# A Nanobody on the Helical Face of a PTS EIIA Domain

## The surface under the binder

Let's begin with the target's side of the interface. The binder covered a mostly helical face of a PTS EIIA type-2 domain-containing protein from Veillonella. Domains of this family relay phosphate during bacterial sugar uptake. Two features of the face mattered for chemistry. Tyr26, Leu45 and Phe49 offered greasy or aromatic surface, and around them sat many acids: Asp23, Asp40, Glu43, Glu46 and Glu53. Lys41 was a lone positive charge nearby.

Target sequence: MKITDLLKPQSILLNASPTNKADAIYTLGDLMDKGGNLSDKAEYLEAVFAREESGSTGLGDGIATPHAKSAGVKEAGLAAMVVPNGVDFEALDGQPSRLFFMIAAPEGAAIM

The binder was a nanobody, a single antibody domain that reaches its target through three loops, CDR1, CDR2 and CDR3. Numbering here is sequential along each chain, not an antibody scheme.

Starting binder sequence: QVQLVESGGGLVQAGGSLRLSCAASGFIYYVWRMEWYRQAPGKEREGVATISSSGHGTRYADSVKGRFTISRDNAKNTVYLQMNSLKPEDTAVYYCNVHAWGRTSDSENYWGQGTQVTVSA

Here is the predicted structure of the unmutated complex.
């Protein structure tokens, strides 16, 4: 499996300006859906939001990795987003997040 | 502004059936999960059933598995709980709960006022 099989050009946004953590997740969800990986975007995003509640995926140093396994994912995939001005993602180090990689996997996948 | 109204509770003999409804109004979320909870006298409130935003993900408490079915009609913003093979221990006030995630806030949580279900022996 190659990274180009997972991260498609239509799932990349290099100059995004989400206004808050939820808007960032929604924006990434739209990018993921453009890649054709989702059979049900609402189902997938619910799983991402639920996962985020158990601990922020804002890793620090401006990097965040929202993710979930979901029945709404038909093929594993990635979305990427750059937020030059940063958005508060409740990162572990308290800094704004600027580089986002969203990860989607079907239920039962080993990767997460 | 969001309001949840439960209906369909009542008195039924053991072995009978009831169908609960929870109608949401003022609700405009894309991502929202619905749950049914119940609280019997002298006991803590417990989760009964959960249904995901699209209706594909469902989960049930062990005590009701195989007897209760949760479903939703998103065109009507209504969630249902079909309760079959009712037992006296199912007697409780049943509450619906909506957990929603909008673009302008991380999450919102709404509760209905509850509907009484009483199962006689």
């Amino acid at each position: 499996m190659k990274i180009t099989d997972l991260l498609k050009p239509q799932s990349i946004l290099l100059n995004a300006s989400p206004t808050n953590k939820a808007d960032a997740i929604y924006t990434l969800g739209d990018l993921m859906d453009k890649g054709g990986n989702l059979s049900d975007k609402a189902e997938y995003l619910e799983a991402v939001f639920a996962r985020e509640e158990s601990g922020s995926t804002g890793l620090g140093d401006g990097i965040a990795t929202p993710h979930a396994k979901s029945a709404g994912v038909k093929e594993a995939g990635l979305a990427a987003m750059v937020v030059p001005n940063g958005v508060d993602f409740e990162a572990l180090d308290g800094q704004p997040s600027r580089l986002f990689f969203m990860i989607a996997a079907p239920e039962g996948a080993a990767i997460m | 502004q969001v309001q949840l109204v439960e209906s369909g509770g009542g008195l039924v003999q053991a072995g009978g059936s009831l169908r609960l409804s929870c109608a949401a109004s003022g609700f405009i979320y894309y991502v929202w999960r619905m749950e049914w909870y119940r609280q019997a006298p002298g006991k803590e409130r417990e989760g009964v059933a959960t249904i995901s935003s699209s209706g594909h993900g469902t989960r049930y408490a062990d005590s009701v598995k195989g007897r209760f079915t949760i479903s939703r009609d998103n065109a009507k913003n209504t969630v249902y709980l079909q309760m079959n093979s009712l037992k006296p221990e199912d007697t409780a006030v049943y509450y619906c709960n909506v957990h929603a995630w909008g673009r302008t806030s991380d999450s919102e949580n709404y509760w209905g006022q509850g509907t009484q279900v009483t199962v006689s022996a």

In the starting model, CDR1 lay over Tyr26 and the helix beyond it, CDR2 met Asp40, Glu43 and Glu46, and CDR3 ran from Glu53 back to Asn20. Every structure here is a model, and every effect on binding comes from a computed interface score, not from an experiment.

The starting design was the first template. Each step altered the template of the moment, and you may like to guess each result before hearing it.

## CDR2 and the far end of CDR3

The first step was Ser54→Thr, in the binder's CDR2. Ser54 had hydrogen-bonded to the target's Asp40 and Glu43. For the nanobody in complex with the target, this was predicted to be a strongly affinity-reducing change, so the template stayed as it was. The model no longer placed Thr54 with any confidence. Threonine keeps the hydroxyl but adds a methyl group, so the extra bulk may have been the problem.

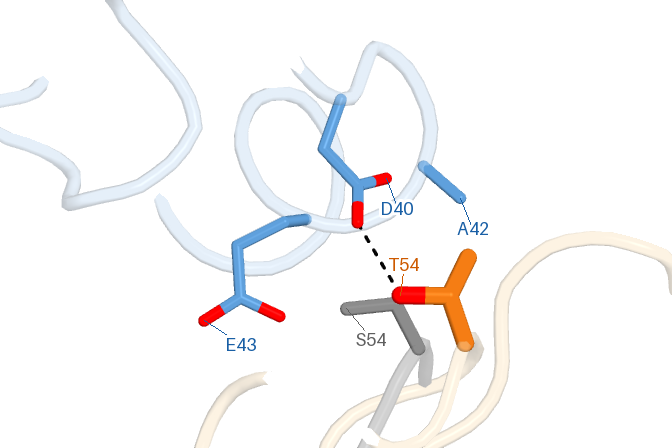
Close-up of Ser54→Thr, with the old side chain in gray, the new one in orange and target residues Asp40, Ala42 and Glu43 in blue. These views use one predicted model apiece and draw its polar contacts as dashes; the text follows the consensus of the predictions, so the two can differ.

Next came Ser52→Asp/Asp106→Leu. Ser52, in CDR2, had hydrogen-bonded to target Glu43, while Asp106, late in CDR3, sat near target Glu90, acid beside acid. With this pair, predicted binding weakened greatly, and the template was kept. Neither new residue had a reliable position. An aspartate facing Glu43 would be expected to repel it, but the two replacements came together and can't be judged apart.

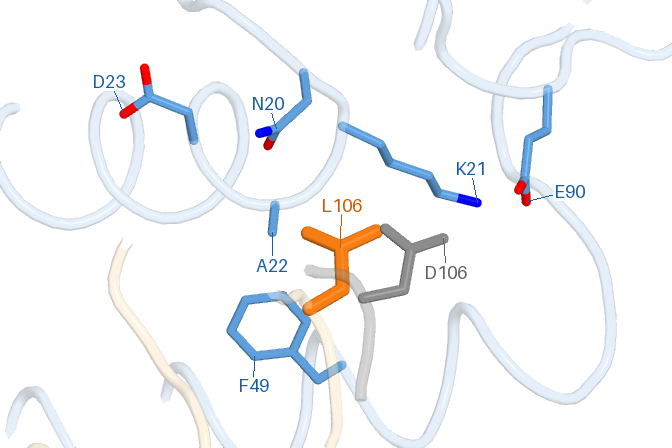
Close-up of Asp106→Leu, laid onto the earlier design's pose, with target residues Asn20, Lys21, Ala22, Asp23, Phe49 and Glu90.

The third step took the same CDR3 position alone, Asp106→Gly, again starting from an aspartate close to target Glu90. Set against the template, the variant was predicted to outperform it, and it became the new template. Gly106 made only slight contact with target Ala22, while the backbone of Ser54 gained a hydrogen bond to Glu43. The likely benefit was removal of a negative charge from beside another one.

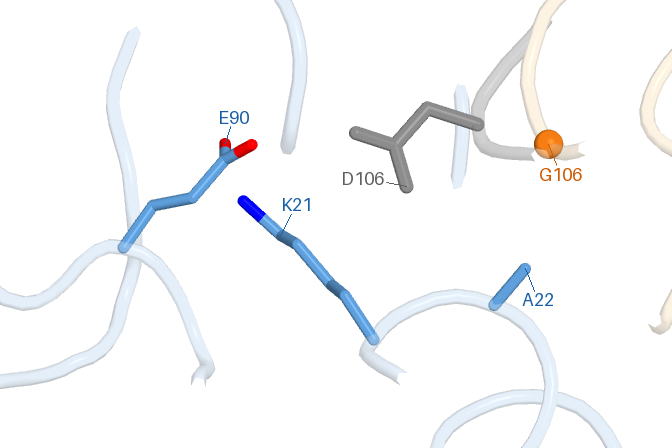
Close-up of Asp106→Gly, with target residues Lys21, Ala22 and Glu90.

## Tyr26, Glu53 and the CDR2 edge

The next replacement was double, Arg103→Tyr/Thr104→Phe, in CDR3. Arg103 had formed salt bridges with the target's Asp23 and Asp30, packed against Asp23 and Tyr26, and shared a backbone-to-backbone hydrogen bond with Asp23. Thr104 had only grazed Asn20. The model said the pair severely weakened the interface with the target, and it was dropped. Tyr103 still lay against Tyr26, and Phe104 still grazed Asn20, but the salt bridges were gone. Losing a positive charge between two acids is a plausible cause, though the pair was not separated.

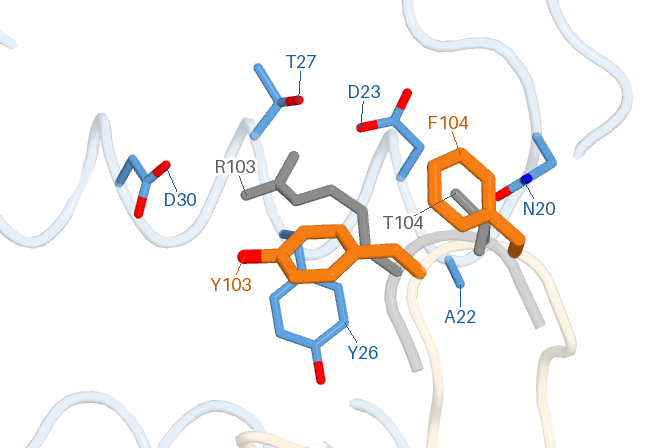
Close-up of Arg103→Tyr/Thr104→Phe, with target residues Asn20, Ala22, Asp23, Tyr26, Thr27 and Asp30.

In CDR1, the step was Val31→Ser. Val31 had nestled against the target's Tyr26, Leu45 and Glu46. Introducing serine was predicted to decrease the binder's affinity for the target by a wide margin, and the template did not change. Ser31 had no dependable placement in the model. A small polar side chain probably made a poor substitute for a greasy one beside Tyr26 and Leu45.

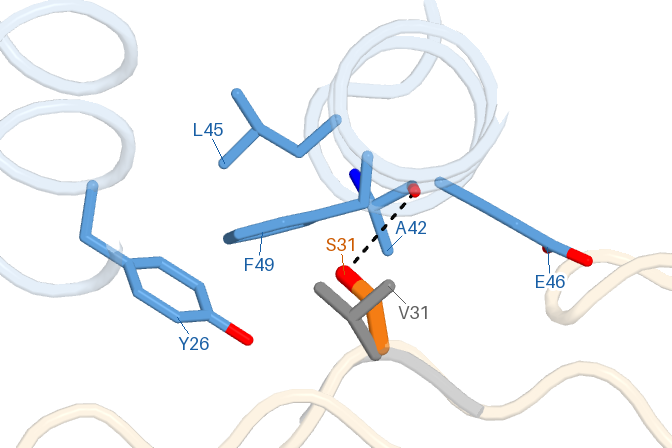
Close-up of Val31→Ser, with target residues Tyr26, Ala42, Leu45, Glu46 and Phe49.

Back in CDR2, the replacement was Ser52→Thr/Gly55→Ser. Ser52 had hydrogen-bonded to target Glu43, and Gly55 had brushed the same residue. For the complex, this was predicted to be a roughly affinity-neutral change, and it was not carried forward. Thr52 now packed on Glu46, and Ser55 held no lasting contact. Ser53 lost its hydrogen bonds to Glu46, and Ser54 lost its backbone bond to Glu43. The contacts don't explain why those losses cost so little.

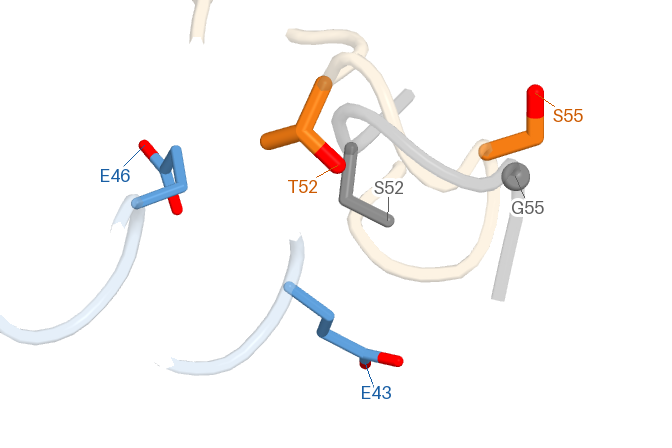
Close-up of Ser52→Thr/Gly55→Ser, with target residues Glu43 and Glu46.

CDR3 was next, with His99→Ala/Thr104→Ser. His99 had hydrogen-bonded to target Glu53, while Thr104 still only skimmed Asn20. With both in place, predicted binding weakened sharply, and the template stood. Ala99 touched nothing consistently, although the backbone of Ser104 gained a hydrogen bond to Asn20. Elsewhere, Ser54 lost its bond to Asp40, and Trp101 lost its packing on Glu46. Alanine offers Glu53 no polar partner, which may have contributed, but this step alone could not separate the two replacements.

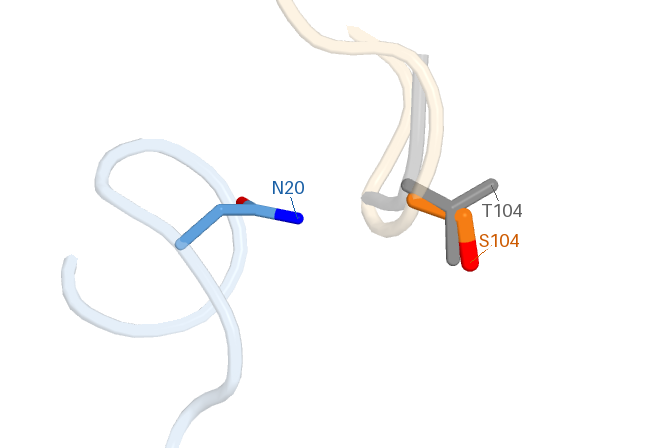
Close-up of Thr104→Ser, with target residue Asn20.

Position 104 then changed alone, Thr104→Val, from that same light touch on Asn20. Against the template, the variant was predicted roughly to match it, and it was set aside. The backbone of Val104 hydrogen-bonded to Asn20. Since the new bond came from the backbone, the nature of this side chain may have mattered little.

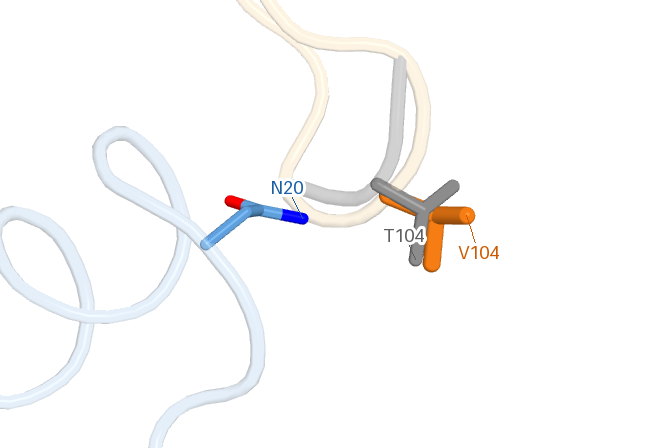
Close-up of Thr104→Val, with target residue Asn20.

The following step joined CDR1 and CDR2 in Tyr30→Phe/Gly55→Arg. Tyr30 had packed on the target's Lys41 and Ala42, and Gly55 had lightly touched Glu43. The model said this pair weakened the interface badly, so the template was retained. Neither new residue settled into a trustworthy position. An arginine might have been expected to suit an acidic surface, and nothing in the contacts shows why the pair failed to.

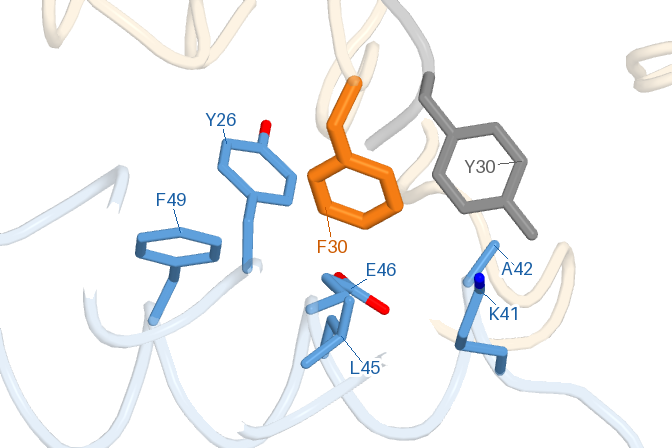
Close-up of Tyr30→Phe, with target residues Tyr26, Lys41, Ala42, Leu45, Glu46 and Phe49.

## The CDR3 turn and its neighbors

Gly102 sits between Trp101 and Arg103 in CDR3, where it had made faint contact with the target's Ala22 and Tyr26. The step was Gly102→Arg. Introducing it was predicted to decrease affinity for the target by a large margin, and it was not kept. Arg102 made the same faint contacts, and Ser54 lost its hydrogen bond to Asp40. That is a small difference for so large an effect. One possibility is that the loop had little room for a side chain here.

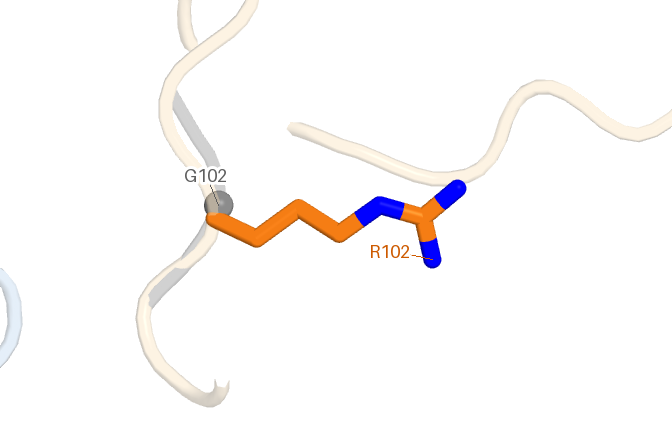
Close-up of Gly102→Arg, where no target residue is close enough to be drawn.

The next step was Ile28→Thr/Thr104→Ser. Ile28, in CDR1, had no steady contact with the target, and Thr104 had just reached Asn20. For the complex, this was predicted to be an affinity-enhancing change, and the double variant became the template. Thr28 still touched nothing steadily, while the backbone of Ser104 hydrogen-bonded to Asn20. That bond may have helped, but Val104 had made it without a clear gain, so the credit stays undivided.

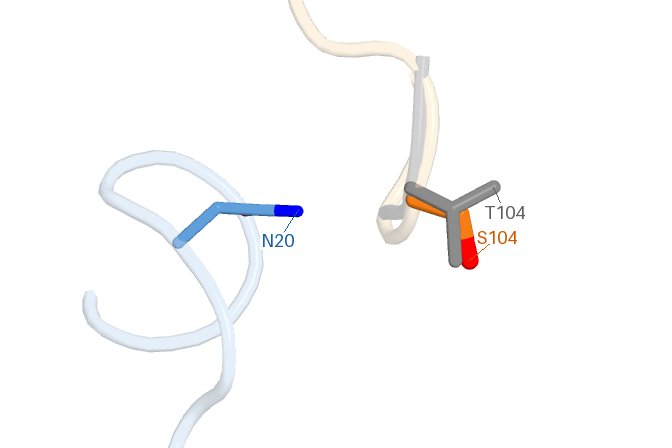
Close-up of Thr104→Ser, with target residue Asn20.

In CDR2, Ser53→Glu came next. Ser53 had packed on target Ala42 and hydrogen-bonded to Glu46 through both its backbone and its side chain. With glutamate there, binding was predicted to weaken, and the template held. Glu53 of the binder now sat near the target's Asp40 and Glu43. Arg33 gained a salt bridge with Glu46 and Val31 packed on Phe49, but Ser54 lost its bond to Asp40 and Trp101 its packing on Glu46 and Glu53. Repulsion between like charges is the simplest reading.

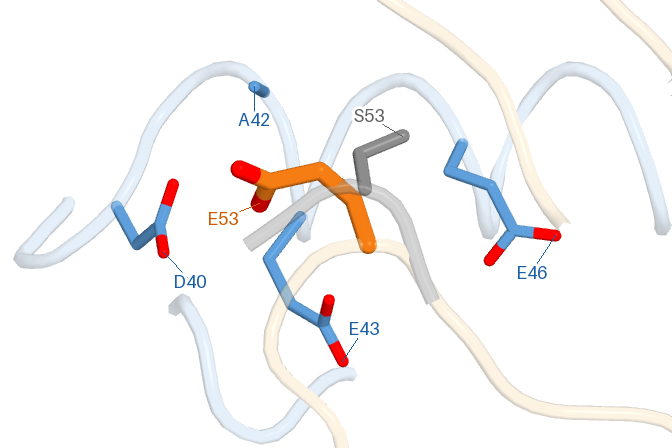
Close-up of Ser53→Glu, with target residues Asp40, Ala42, Glu43 and Glu46.

Tyr30→Phe then returned on its own in CDR1, where Tyr30 had packed on the target's Tyr26, Lys41 and Ala42. Measured against the template, it was predicted to come out about level, and it was not adopted. Phe30 packed on the same three residues, so the aromatic ring probably did the work without needing its hydroxyl. This also shifts suspicion for the earlier pair toward Arg55, or toward the combination, though the template had changed in between.

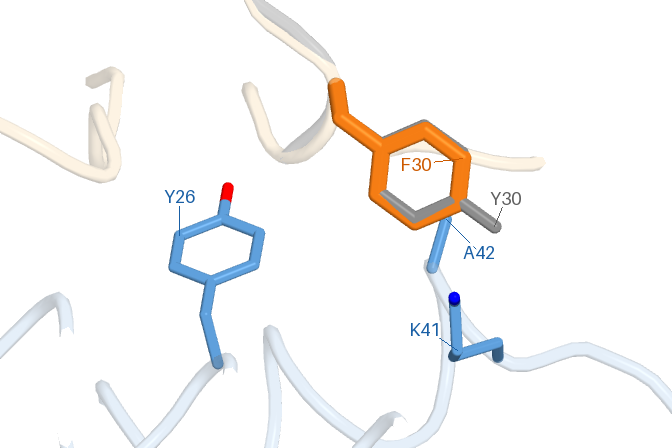
Close-up of Tyr30→Phe, with target residues Tyr26, Lys41 and Ala42.

The step at the start of CDR3 was His99→Lys, replacing a residue that had hydrogen-bonded to target Glu53. The model said lysine weakened the interface with the target, and the template remained. Lys99 did form a salt bridge with Glu53. Val31 also gained packing on Phe49, and Ser54 on Glu43, while Ser53 let go of Ala42, Ser54 of Asp40, and Trp101 of Glu46. A new salt bridge might have been expected to help, so the loss may lie in the disturbed neighbors.

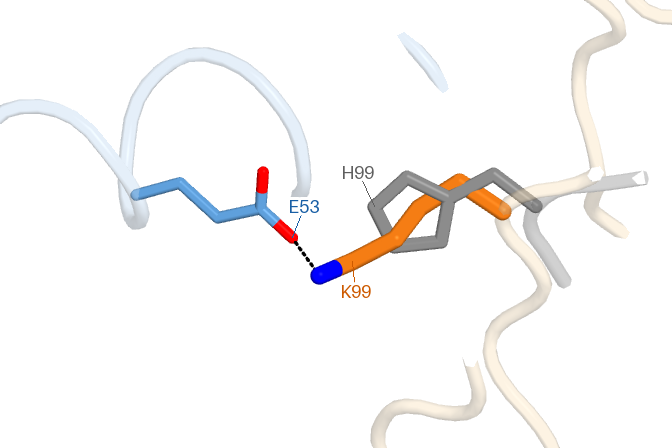
Close-up of His99→Lys, with target residue Glu53.

Gly102 came up again as Gly102→Val, from the same faint contacts with Ala22 and Tyr26. Introducing valine was predicted to decrease affinity for the target greatly, and the template was unchanged. Val102 kept those faint contacts. Arg33 traded packing on Glu46 for a salt bridge with Glu53, and Arg103 gained a backbone hydrogen bond to Asn20, while Ser53 lost Ala42 and Ser54 lost Asp40. Arginine and valine share little except being larger than glycine, which again suggests a limit on size.

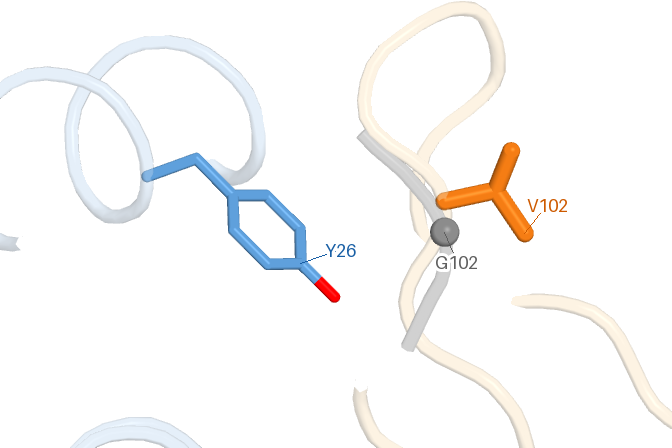
Close-up of Gly102→Val, with target residue Tyr26.

## Trp101 and the Glu43 corner

Trp101→Tyr tested the large aromatic residue of CDR3. Trp101 had packed on the target's Glu46, Phe49 and Glu53, hydrogen-bonded to Glu53, and made a backbone hydrogen bond to Tyr26. For the complex, tyrosine was predicted to be an affinity-reducing change, and tryptophan stayed. Tyr101 kept both hydrogen bonds and its packing on Phe49 and Glu53, but lost Glu46, and Ser53 lost Ala42. The smaller ring probably covered less of the surface.

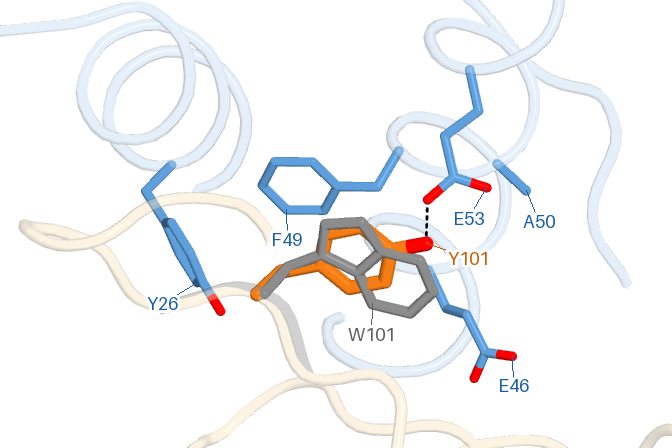
Close-up of Trp101→Tyr, with target residues Tyr26, Glu46, Phe49, Ala50 and Glu53.

CDR2 followed with Ser54→Gly. Ser54 had hydrogen-bonded to the target's Asp40 and Glu43 through its side chain, and to Glu43 through its backbone as well. With glycine, predicted binding improved, and this variant became the template. Gly54 kept the backbone bond to Glu43. His56 now hydrogen-bonded to Asp40 and packed on it, and Ser53 packed on Glu46, while His99 lost its bond to Glu53. Less bulk at 54 may have allowed His56 its closer approach, consistent with the poor result for threonine.

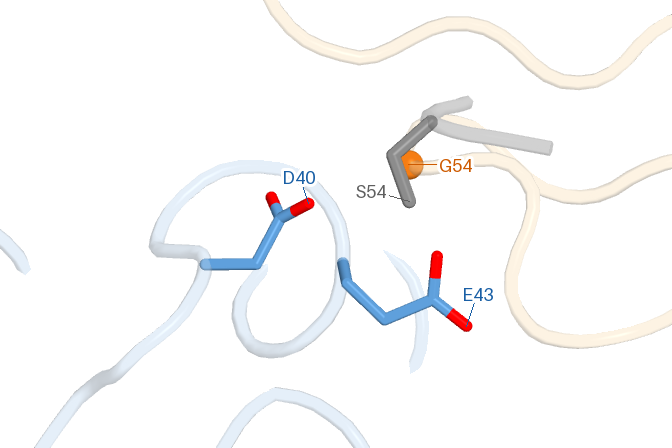
Close-up of Ser54→Gly, with target residues Asp40 and Glu43.

Ser52→Thr was then made alone, at the serine that hydrogen-bonded to target Glu43. Judged against the template, it was predicted to perform about equally, and the template was left alone. Thr52 kept the bond to Glu43 and added packing on Glu46. The hydroxyl was preserved, and the extra methyl group apparently brought little.

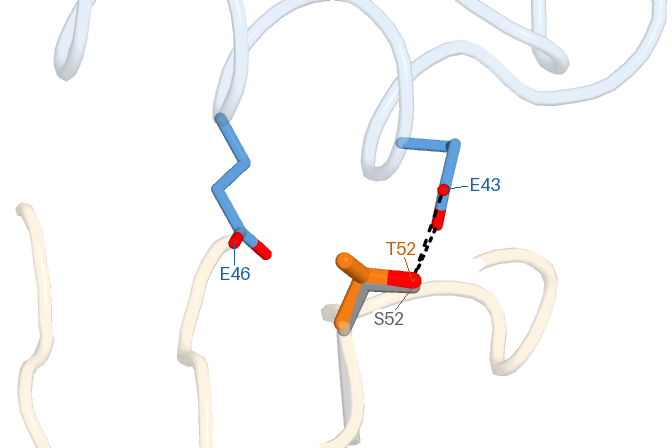
Close-up of Ser52→Thr, with target residues Glu43 and Glu46.

## The assembled interface

The best design overall was therefore the template set by Ser54→Gly. It carried four differences from the start: Ile28→Thr, Ser54→Gly, Thr104→Ser and Asp106→Gly. It was predicted to bind far better than the starting design, in a confidently modelled interface.

Final binder sequence: QVQLVESGGGLVQAGGSLRLSCAASGFTYYVWRMEWYRQAPGKEREGVATISSGGHGTRYADSVKGRFTISRDNAKNTVYLQMNSLKPEDTAVYYCNVHAWGRSSGSENYWGQGTQVTVSA

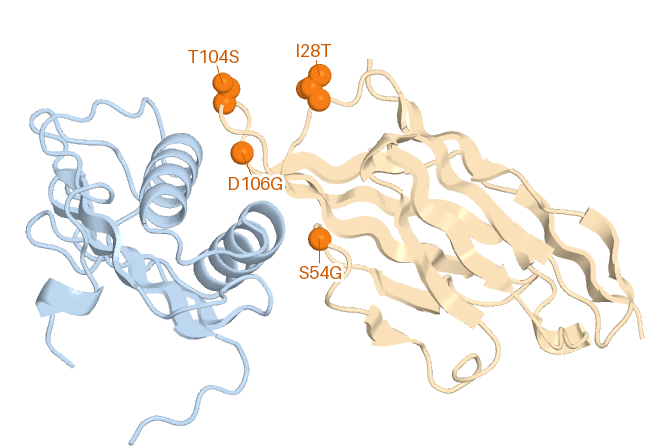
The whole final complex, with the target in pale blue, the binder in pale orange and the side chains that differ from the start as orange spheres.

## What this target wants from a binder

The predictions favored a greasy and aromatic core with polar or positive groups around it. In CDR1, an aromatic ring at 30 suited Tyr26, Lys41 and Ala42, with or without a hydroxyl. Position 31 favored valine over serine beside Tyr26 and Leu45. In CDR3, position 101 favored tryptophan's broad surface over tyrosine's.

The acids called for care with charge. Arg103 bridged Asp23 and Asp30, and losing it went with a large predicted drop, though Thr104 changed in the same step. Arg33 met Glu46 in the final model but was never varied. Positive charge was no cure-all, since lysine at 99 fared worse than histidine even with its salt bridge to Glu53. Negative charge looked riskier: glutamate at 53 was unfavorable, aspartate at 52 appeared only in a failing pair, and removing the aspartate at 106 helped.

Small residues mattered too. Position 54 favored glycine over serine, and serine over threonine, with His56 reaching Asp40 in the final model. Position 102 favored glycine over both arginine and valine. Position 52 accepted serine or threonine opposite Glu43. Arginine at 55 is best treated with suspicion, not as settled, because it was tried only in a pair. At 104, valine was neutral, and serine's share in a gain remains tied to threonine at 28.

For a new binder to this face, then, the predictions favor keeping the aromatic and greasy contacts, placing positive charge where it can meet Asp23 and Asp30, keeping acids away from the acidic patch, and leaving the tight loop positions small.